Interviewer: The target is a DUF5615 domain-containing protein from Bacteria, and the binder is a 65-residue minibinder. The target's sequence: MTERYLANENFPGEMVRQLRNQGNDVLYAAESLVGSSDQAILDTALSQDRVVLTFDRDFGELVFRHRTPPASGIVLFRPGALSPNALLSFLQDFFASNPTVRNFFTVASPGQFRQVSLSDRRDAPL
The binder's starting sequence: QKKKKKKLKKRKKRKEFKKIYKKAKNKPKTFYQFLDLLEKNGVTEKEMEENFDEVFDVIAELQNQ

This is the structural model for those sequences.
Amino acid sequence: MTERYLANENFPGEMVRQLRNQGNDVLYAAESLVGSSDQAILDTALSQDRVVLTFDRDFGELVFRHRTPPASGIVLFRPGALSPNALLSFLQDFFASNPTVRNFFTVASPGQFRQVSLSDRRDAPL
Amino acid sequence: QKKKKKKLKKRKKRKEFKKIYKKAKNKPKTFYQFLDLLEKNGVTEKEMEENFDEVFDVIAELQNQ
Repeated sequence: MTERYLANENFPGEMVRQLRNQGNDVLYAAESLVGSSDQAILDTALSQDRVVLTFDRDFGELVFRHRTPPASGIVLFRPGALSPNALLSFLQDFFASNPTVRNFFTVASPGQFRQVSLSDRRDAPL
Repeated sequence: QKKKKKKLKKRKKRKEFKKIYKKAKNKPKTFYQFLDLLEKNGVTEKEMEENFDEVFDVIAELQNQ
């Protein structure tokens, strides 16, 4: 399954390369949005229909403040203290599990993730 | 000591948010619906922001039950 992402500045470039090789459309903030505010990152993600990939807890607080979905999805990674190789493995494992992240606020830790939907998607009662 | 008191405060907030969720006639289905529910029950924006993890954990946990 392929997706449209916006990877925030501190997201590992090697993981961006792997996601692109898998057919995903990844906008990488370290390449295109250098120096942009967190709000500008969210505005871009919403306008371009992208799921944000971030380690920054401040994005969780911004999601809270918006009162409406600020992007087409958000994945907040909480790896803890991991070596660079373990961090890459954590990210690889997460994406390999092929989770549905569109329309969710997802918080991912090693070995698990939890999520809540951002909107009702109004097209069905179920 | 400070860590213990902070942990206890977080437990109390989590319990409060769970109670509000469980009492609701119409269960919130989205993160923002839960924030609206909490606000209607007197939880301030500052409290929700300061306890963001507890808000998220409650709705994520209970929605999957």
Which part of the target does the binder face?

Designer: It faces a greasy patch ringed by positive charge. The target's Phe64, Phe105, Val107 and Val116 supply most of the grease; its Arg57, Arg65, Arg67, Arg78 and Arg114 supply the charge. The binder covers this with its second and third helices and the loop before the second. The structures are computed predictions, and every binding outcome is computed from them too; none of it has been measured in a lab.

Interviewer: The starting design is the first incumbent. The first step is Phe31 to Leu. What does Phe31 do?

Designer: It sits at the start of the binder's second helix, against the target's Val63, Phe64 and Val116, and its backbone hydrogen-bonds with the backbone of Ser117. With Leu there, the design ranks higher and becomes the incumbent. Leu31 keeps the backbone bond and rests on Phe64, Phe105 and Val116. A smaller greasy side chain probably suits this spot better than a bulky ring.

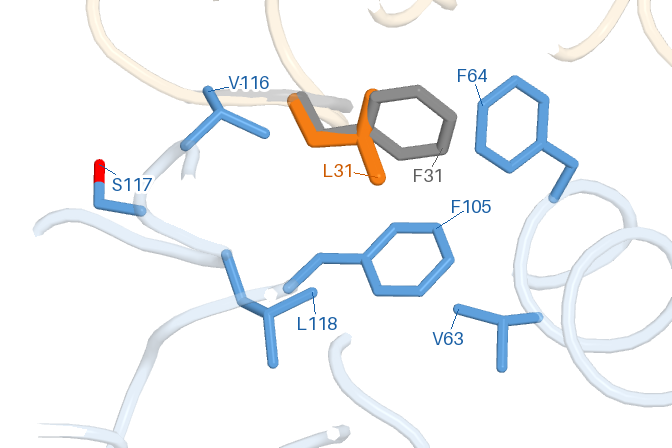
Phe31 to Leu, with the old side chain in gray, the new one in orange and the target's Val63, Phe64, Phe105, Val116, Ser117 and Leu118 in blue. Throughout, dashed lines are the polar contacts of just the one model drawn; the text follows the consensus of the predictions, so the two can differ.

Interviewer: Next, two mutations together: Tyr32 to Phe and Gln63 to Phe.

Designer: Tyr32 lies against the target's His66, Arg67, Thr68, Pro69 and Leu118, and its side chain hydrogen-bonds to the backbone of Val63. Gln63, near the binder's end, only grazes Val116 and Ser117. The pair is predicted to diminish binding, so the incumbent stays. Phe32 keeps the packing and adds Pro70, while Phe63 settles on Val116. Phe has no hydroxyl, so the lost hydrogen bond may be the cost, though the two mutations can't be separated.

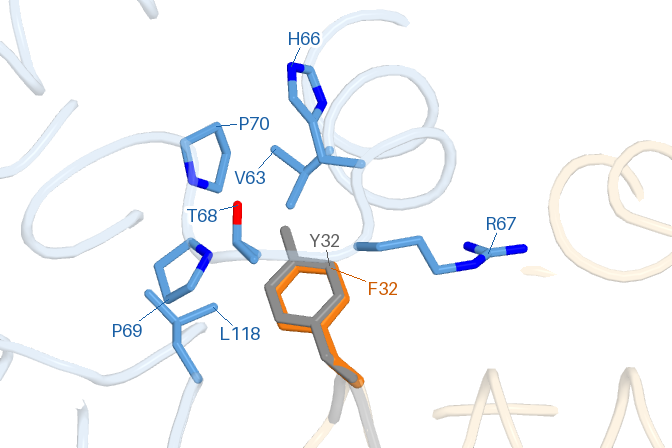
Tyr32 to Phe, with the target's Val63, His66, Arg67, Thr68, Pro69, Pro70 and Leu118.

Interviewer: Now Glu49 to Val, in the third helix.

Designer: Glu49 pairs its negative charge with the target's Arg65 and lies along it. Swapping in Val leaves predicted binding about level, and the incumbent is kept. Val49 touches Glu61 and Arg65. Perhaps the new nonpolar contact makes up for the lost charge pair.

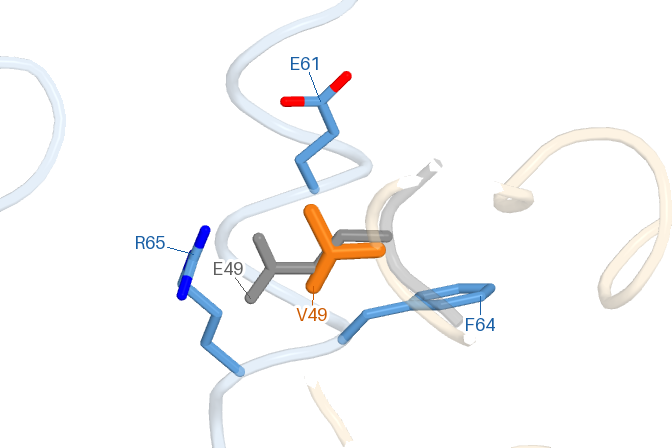
Glu49 to Val, with the target's Glu61, Phe64 and Arg65.

Interviewer: Back to position 31, with Leu31 to Ile.

Designer: Leu31 is the residue carried forward from the first step, touching Phe64, Phe105 and Val116. The Ile version is predicted to bind about as well, so nothing is carried forward. Ile31 holds on to Phe64 and the backbone bond with Ser117 but loses Phe105 and Val116. Both side chains are greasy and equal in size, which may be why the ranking barely moves.

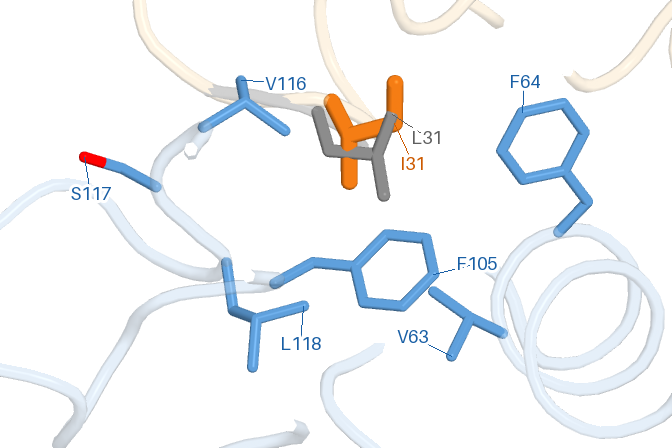
Leu31 to Ile, with the target's Val63, Phe64, Phe105, Val116, Ser117 and Leu118.

Interviewer: And Glu49 to Ile?

Designer: The starting point is the same charge pair with Arg65. Again there is no real change in rank, and the incumbent remains. Ile49 lies on Glu61 and Arg65, much as Val does, and the binder's Glu45 now pairs with Arg65. That substitute pairing may help offset the lost charge.

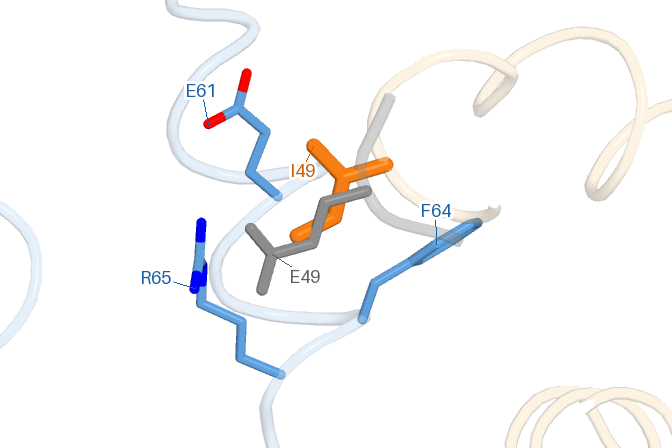
Glu49 to Ile, with the target's Glu61, Phe64 and Arg65.

Interviewer: The next step changes two neighbours in the third helix: Phe52 to Met and Asp53 to Phe.

Designer: Phe52 sits on the target's Gly60, Phe64, Leu76 and Phe105. Asp53 forms salt bridges with Arg57 and Arg78. Together the mutations are predicted to boost binding, and both join the incumbent. Met52 reaches Arg57, Gly60, Glu61 and Phe64, while Phe53 covers Leu76 and lies against the same two arginines its predecessor paired with. The added nonpolar contact may outweigh the lost salt bridges, but neither mutation can claim the credit alone.

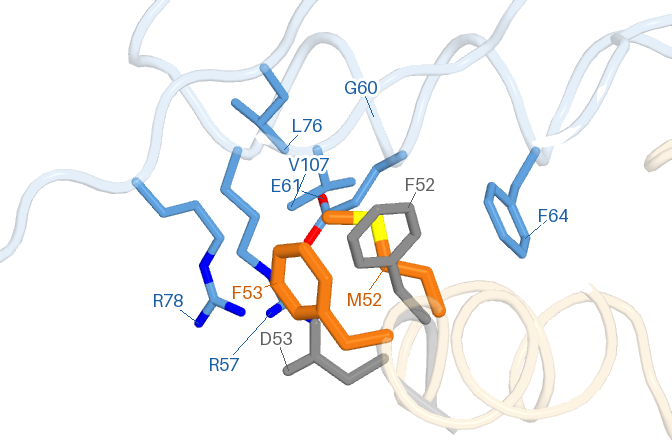
Phe52 to Met and Asp53 to Phe, with the target's Arg57, Gly60, Glu61, Phe64, Leu76, Arg78 and Val107.

Interviewer: Then Thr30 to Gln with Glu45 to Leu.

Designer: Thr30, in the loop before the second helix, nestles against the target's Leu118, Ser119 and Asp120. Glu45 has only a glancing contact with Arg65. This pair ranks far lower, and the incumbent stands. The model no longer places the binder reliably on the site, so there are no new contacts to interpret, and nothing shows which mutation is responsible.

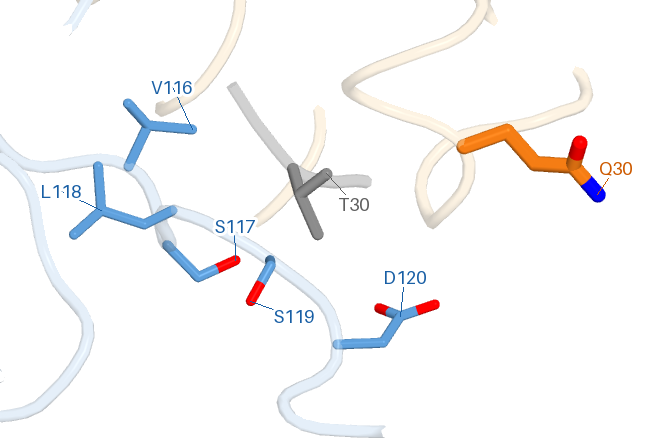
Thr30 to Gln, laid onto the earlier design's pose, with the target's Val116, Ser117, Leu118, Ser119 and Asp120.

Interviewer: Phe56 to Ile comes next.

Designer: Phe56, in the third helix, spreads over the target's Phe105, Val107, Arg114, Gln115 and Val116. Its replacement by Ile is predicted to boost binding, and Ile56 enters the incumbent. It touches fewer residues: Phe64, Phe105 and Val107, all nonpolar. A smaller greasy side chain may simply suit this spot better. Met52 also gains contact with Phe105.

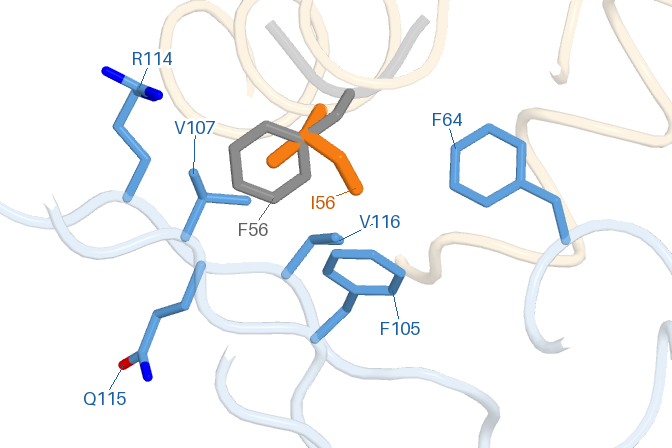
Phe56 to Ile, with the target's Phe64, Phe105, Val107, Arg114, Gln115 and Val116.

Interviewer: Now Tyr32 to Lys together with Glu49 to Arg.

Designer: In this incumbent, the Tyr32 side chain hydrogen-bonds to the backbone of Val63 and Thr68 and packs against Val63, Arg67, Thr68, Pro69 and Leu118. Glu49 pairs with Arg65, though it also sits near the like-charged Glu61. The double mutant ranks lower, and the incumbent is unchanged. Lys32 keeps only a backbone bond with Leu118, and Arg49 ends up against Glu61 and the like-charged Arg65. Adding positive charge to an arginine-rich surface is a likely handicap, but the two effects are tangled.

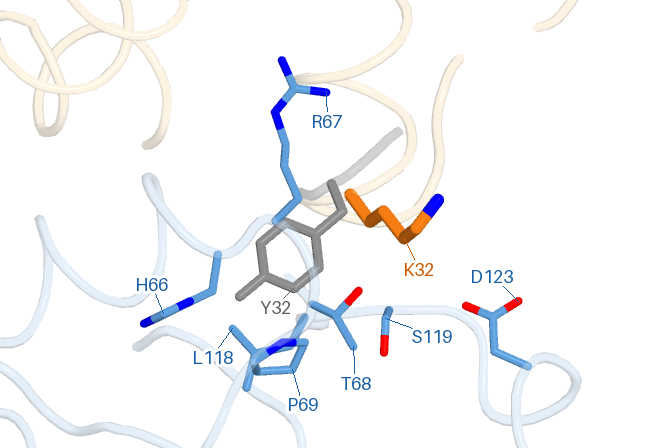
Tyr32 to Lys, with the target's His66, Arg67, Thr68, Pro69, Leu118, Ser119 and Asp123.

Interviewer: Leu31 to Ile is tried again, now in the newer incumbent.

Designer: Here Leu31 touches Phe64, Phe105, Val116 and Leu118. This time Ile is predicted to diminish binding, so Leu stays. Ile31 keeps every one of those contacts except Phe105. That loss may matter, yet Ile also loses Phe105 in the earlier test, where the ranking holds steady. The surroundings seem to decide how much it costs.

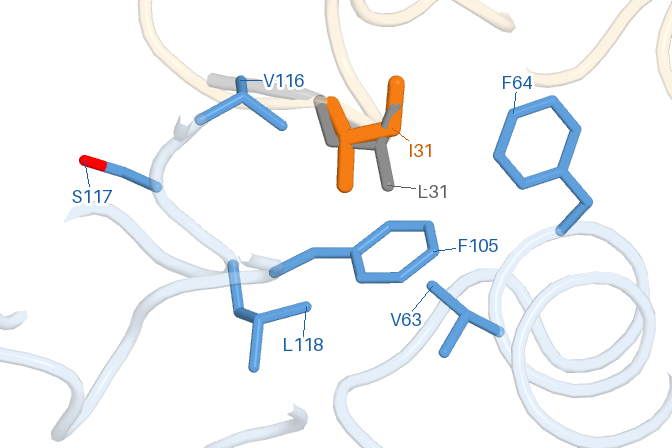
Leu31 to Ile in the newer incumbent, with the target's Val63, Phe64, Phe105, Val116, Ser117 and Leu118.

Interviewer: Next is Leu35 to Met, one turn further along the second helix.

Designer: Leu35 rests on the target's Phe64 and Arg67. The Met version ranks lower and is dropped. Met35 keeps Phe64 but leaves Arg67, and the binder's Leu31 and Met52 both lose Phe105. Met is longer and more flexible than Leu, so it may disturb its neighbours' packing.

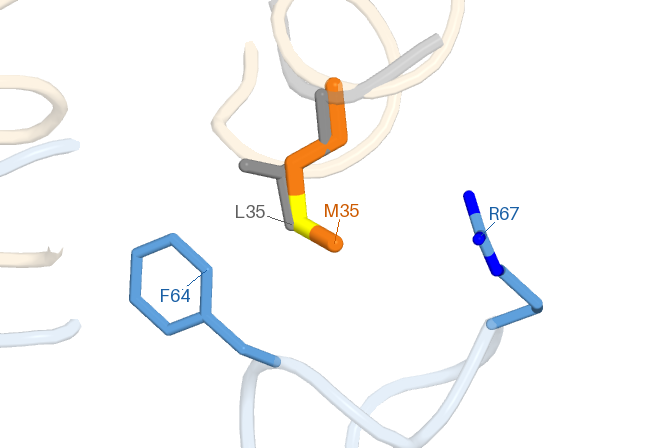
Leu35 to Met, with the target's Phe64 and Arg67.

Interviewer: And Ala60 to Thr, near the end of the third helix?

Designer: Ala60 only brushes the target's Arg114 and Gln115. Predicted binding stays about where it is, and so does the incumbent. Thr60 makes firmer contact with the same two residues. At this edge, a little extra contact apparently buys nothing.

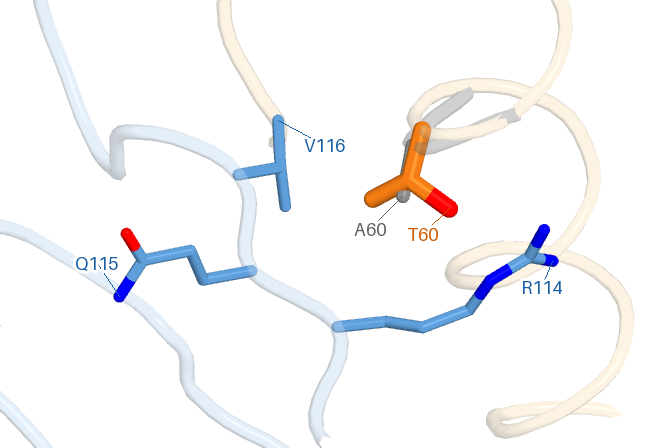
Ala60 to Thr, with the target's Arg114, Gln115 and Val116.

Interviewer: Glu49 to Pro puts a proline inside a helix.

Designer: Glu49 still pairs with Arg65, and its backbone hydrogen-bonds to Arg57. Despite proline's reputation for disrupting helices, the ranking is essentially flat, and the incumbent holds. Pro49 lies on Glu61 and Arg65 without the charge pair or that backbone bond. The contacts don't explain why the loss goes unpunished.

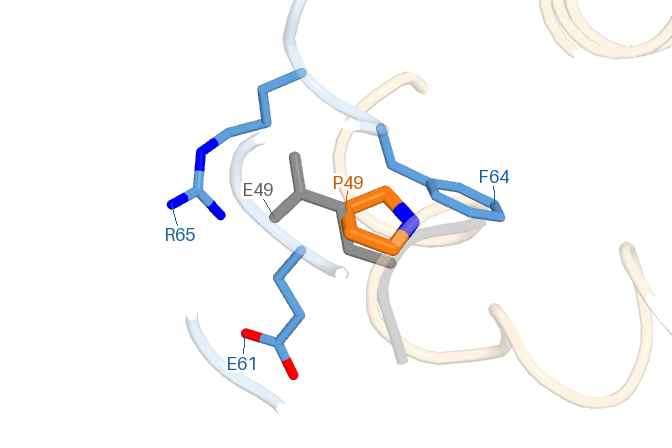
Glu49 to Pro, with the target's Glu61, Phe64 and Arg65.

Interviewer: Another pair: Leu35 to Ile and Met52 to Phe.

Designer: Leu35 touches Phe64 and Arg67; Met52 covers Arg57, Gly60, Glu61, Phe64 and Phe105. The pair is predicted to diminish binding, leaving the incumbent in place. Ile35 keeps only Phe64, while Phe52 trades Phe105 for Leu76. The binder's Asp36 also loses its salt bridge with Arg67. Any of these losses could contribute, and the step can't apportion blame.

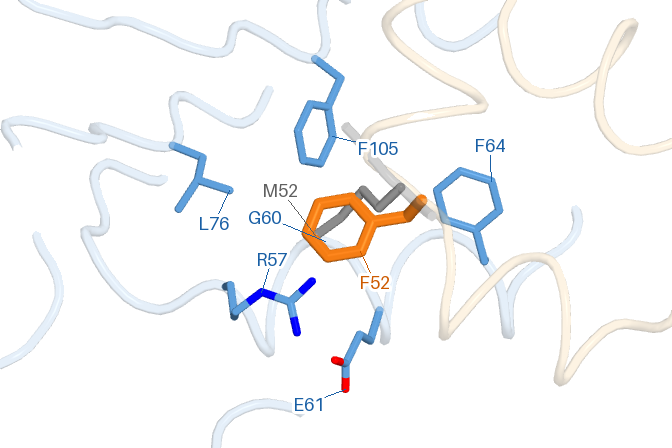
Met52 to Phe, with the target's Arg57, Gly60, Glu61, Phe64, Leu76 and Phe105.

Interviewer: Asp57 to Asn is a subtle swap, almost identical in size.

Designer: Asp57, in the third helix, forms a salt bridge with the target's Arg114. Asn sends the design far down the ranking, and Asp is retained. Asn57 still touches Arg114 and hydrogen-bonds to it, but it carries no charge. Losing the negative charge opposite an arginine is the likeliest reason.

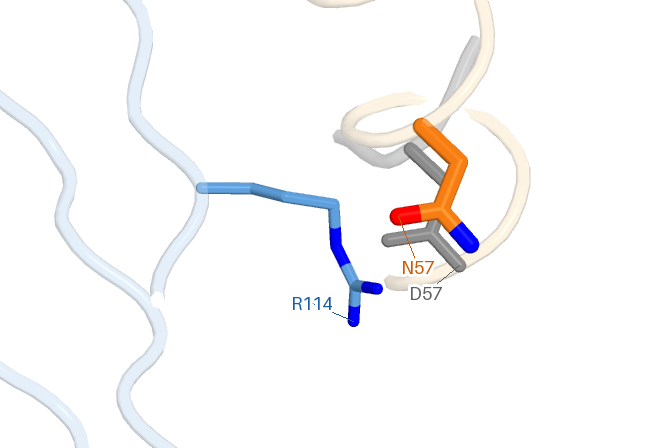
Asp57 to Asn, with the target's Arg114.

Interviewer: Met52 to Tyr, this time alone.

Designer: Met52 has the same broad contacts as before, from Arg57 to Phe105. Tyr is predicted to diminish binding severely, and Met remains. Tyr52 still touches Gly60, Glu61, Phe64 and Phe105, adds Leu76, and its side chain hydrogen-bonds to Arg57's backbone. On paper that looks adequate, so the contacts don't account for the size of the drop; a bulky, partly polar ring may fit poorly here.

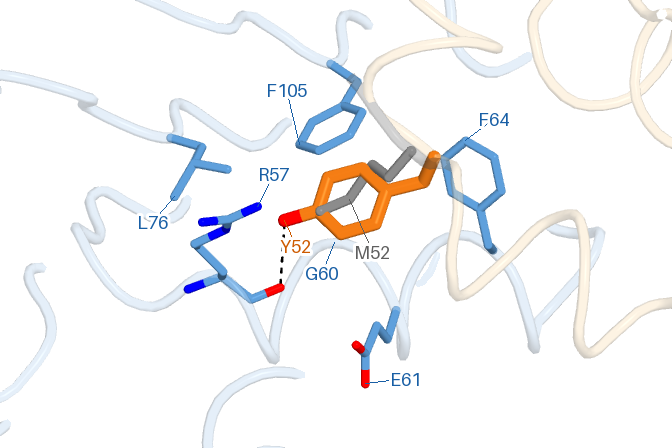
Met52 to Tyr, with the target's Arg57, Gly60, Glu61, Phe64, Leu76 and Phe105.

Interviewer: And Glu39 to Pro, in the second helix?

Designer: Glu39 forms a salt bridge with the target's Arg67. With Pro there, the ranking is much the same, and the incumbent is not replaced. Pro39 has no lasting contact with the target. The binder's Asp36 still pairs with Arg67, which may make Glu39 dispensable.

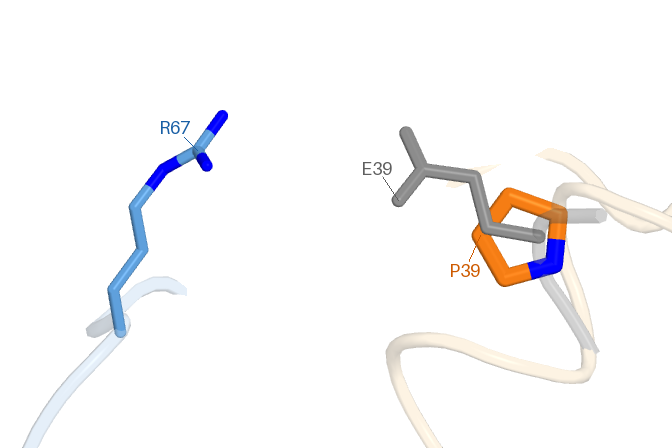
Glu39 to Pro, with the target's Arg67.

Interviewer: Which design stands at the end?

Designer: The incumbent from the Phe56 to Ile step, carrying Leu31, Met52, Phe53 and Ile56. It is predicted to bind far better than the starting design. Its sequence: QKKKKKKLKKRKKRKEFKKIYKKAKNKPKTLYQFLDLLEKNGVTEKEMEENMFEVIDVIAELQNQ

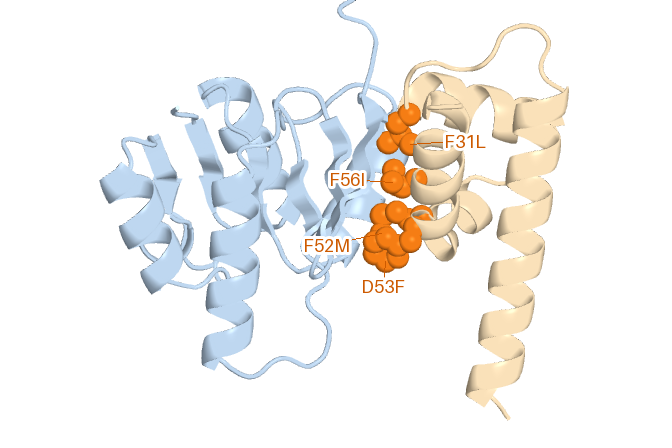
The whole final complex, with the target in pale blue, the binder in pale orange and the side chains that differ from the start as orange spheres.

Interviewer: So what does this target want from a binder?

Designer: The predictions favor compact or flexible greasy side chains over the patch around the target's Phe64 and Phe105. Leu at 31 and Ile at 56 each outrank Phe, and Leu31 matches or beats Ile depending on its surroundings. At 35, Leu is favored over Met. At 52, Met clearly outranks Tyr; its edge over Phe rests on paired mutations. Phe53, over Leu76 and Arg78, also arrives in a pair, so its own share is unknown.

Charge needs placing with care. Asp57 opposite Arg114 looks essential, and even its uncharged near-twin fails in the predictions. Glu49 and Glu39 look replaceable, despite their salt bridges. Tyr32 seems worth keeping for its mix of packing and hydrogen bonding, though both tests there include a second mutation.

What to avoid is a bulky, partly polar ring at 52, the loss of negative charge at 57 and, more tentatively, extra positive charge near the target's arginines. Changing Thr30 to Gln and Glu45 to Leu together is also best avoided, since the model then loses the binding pose.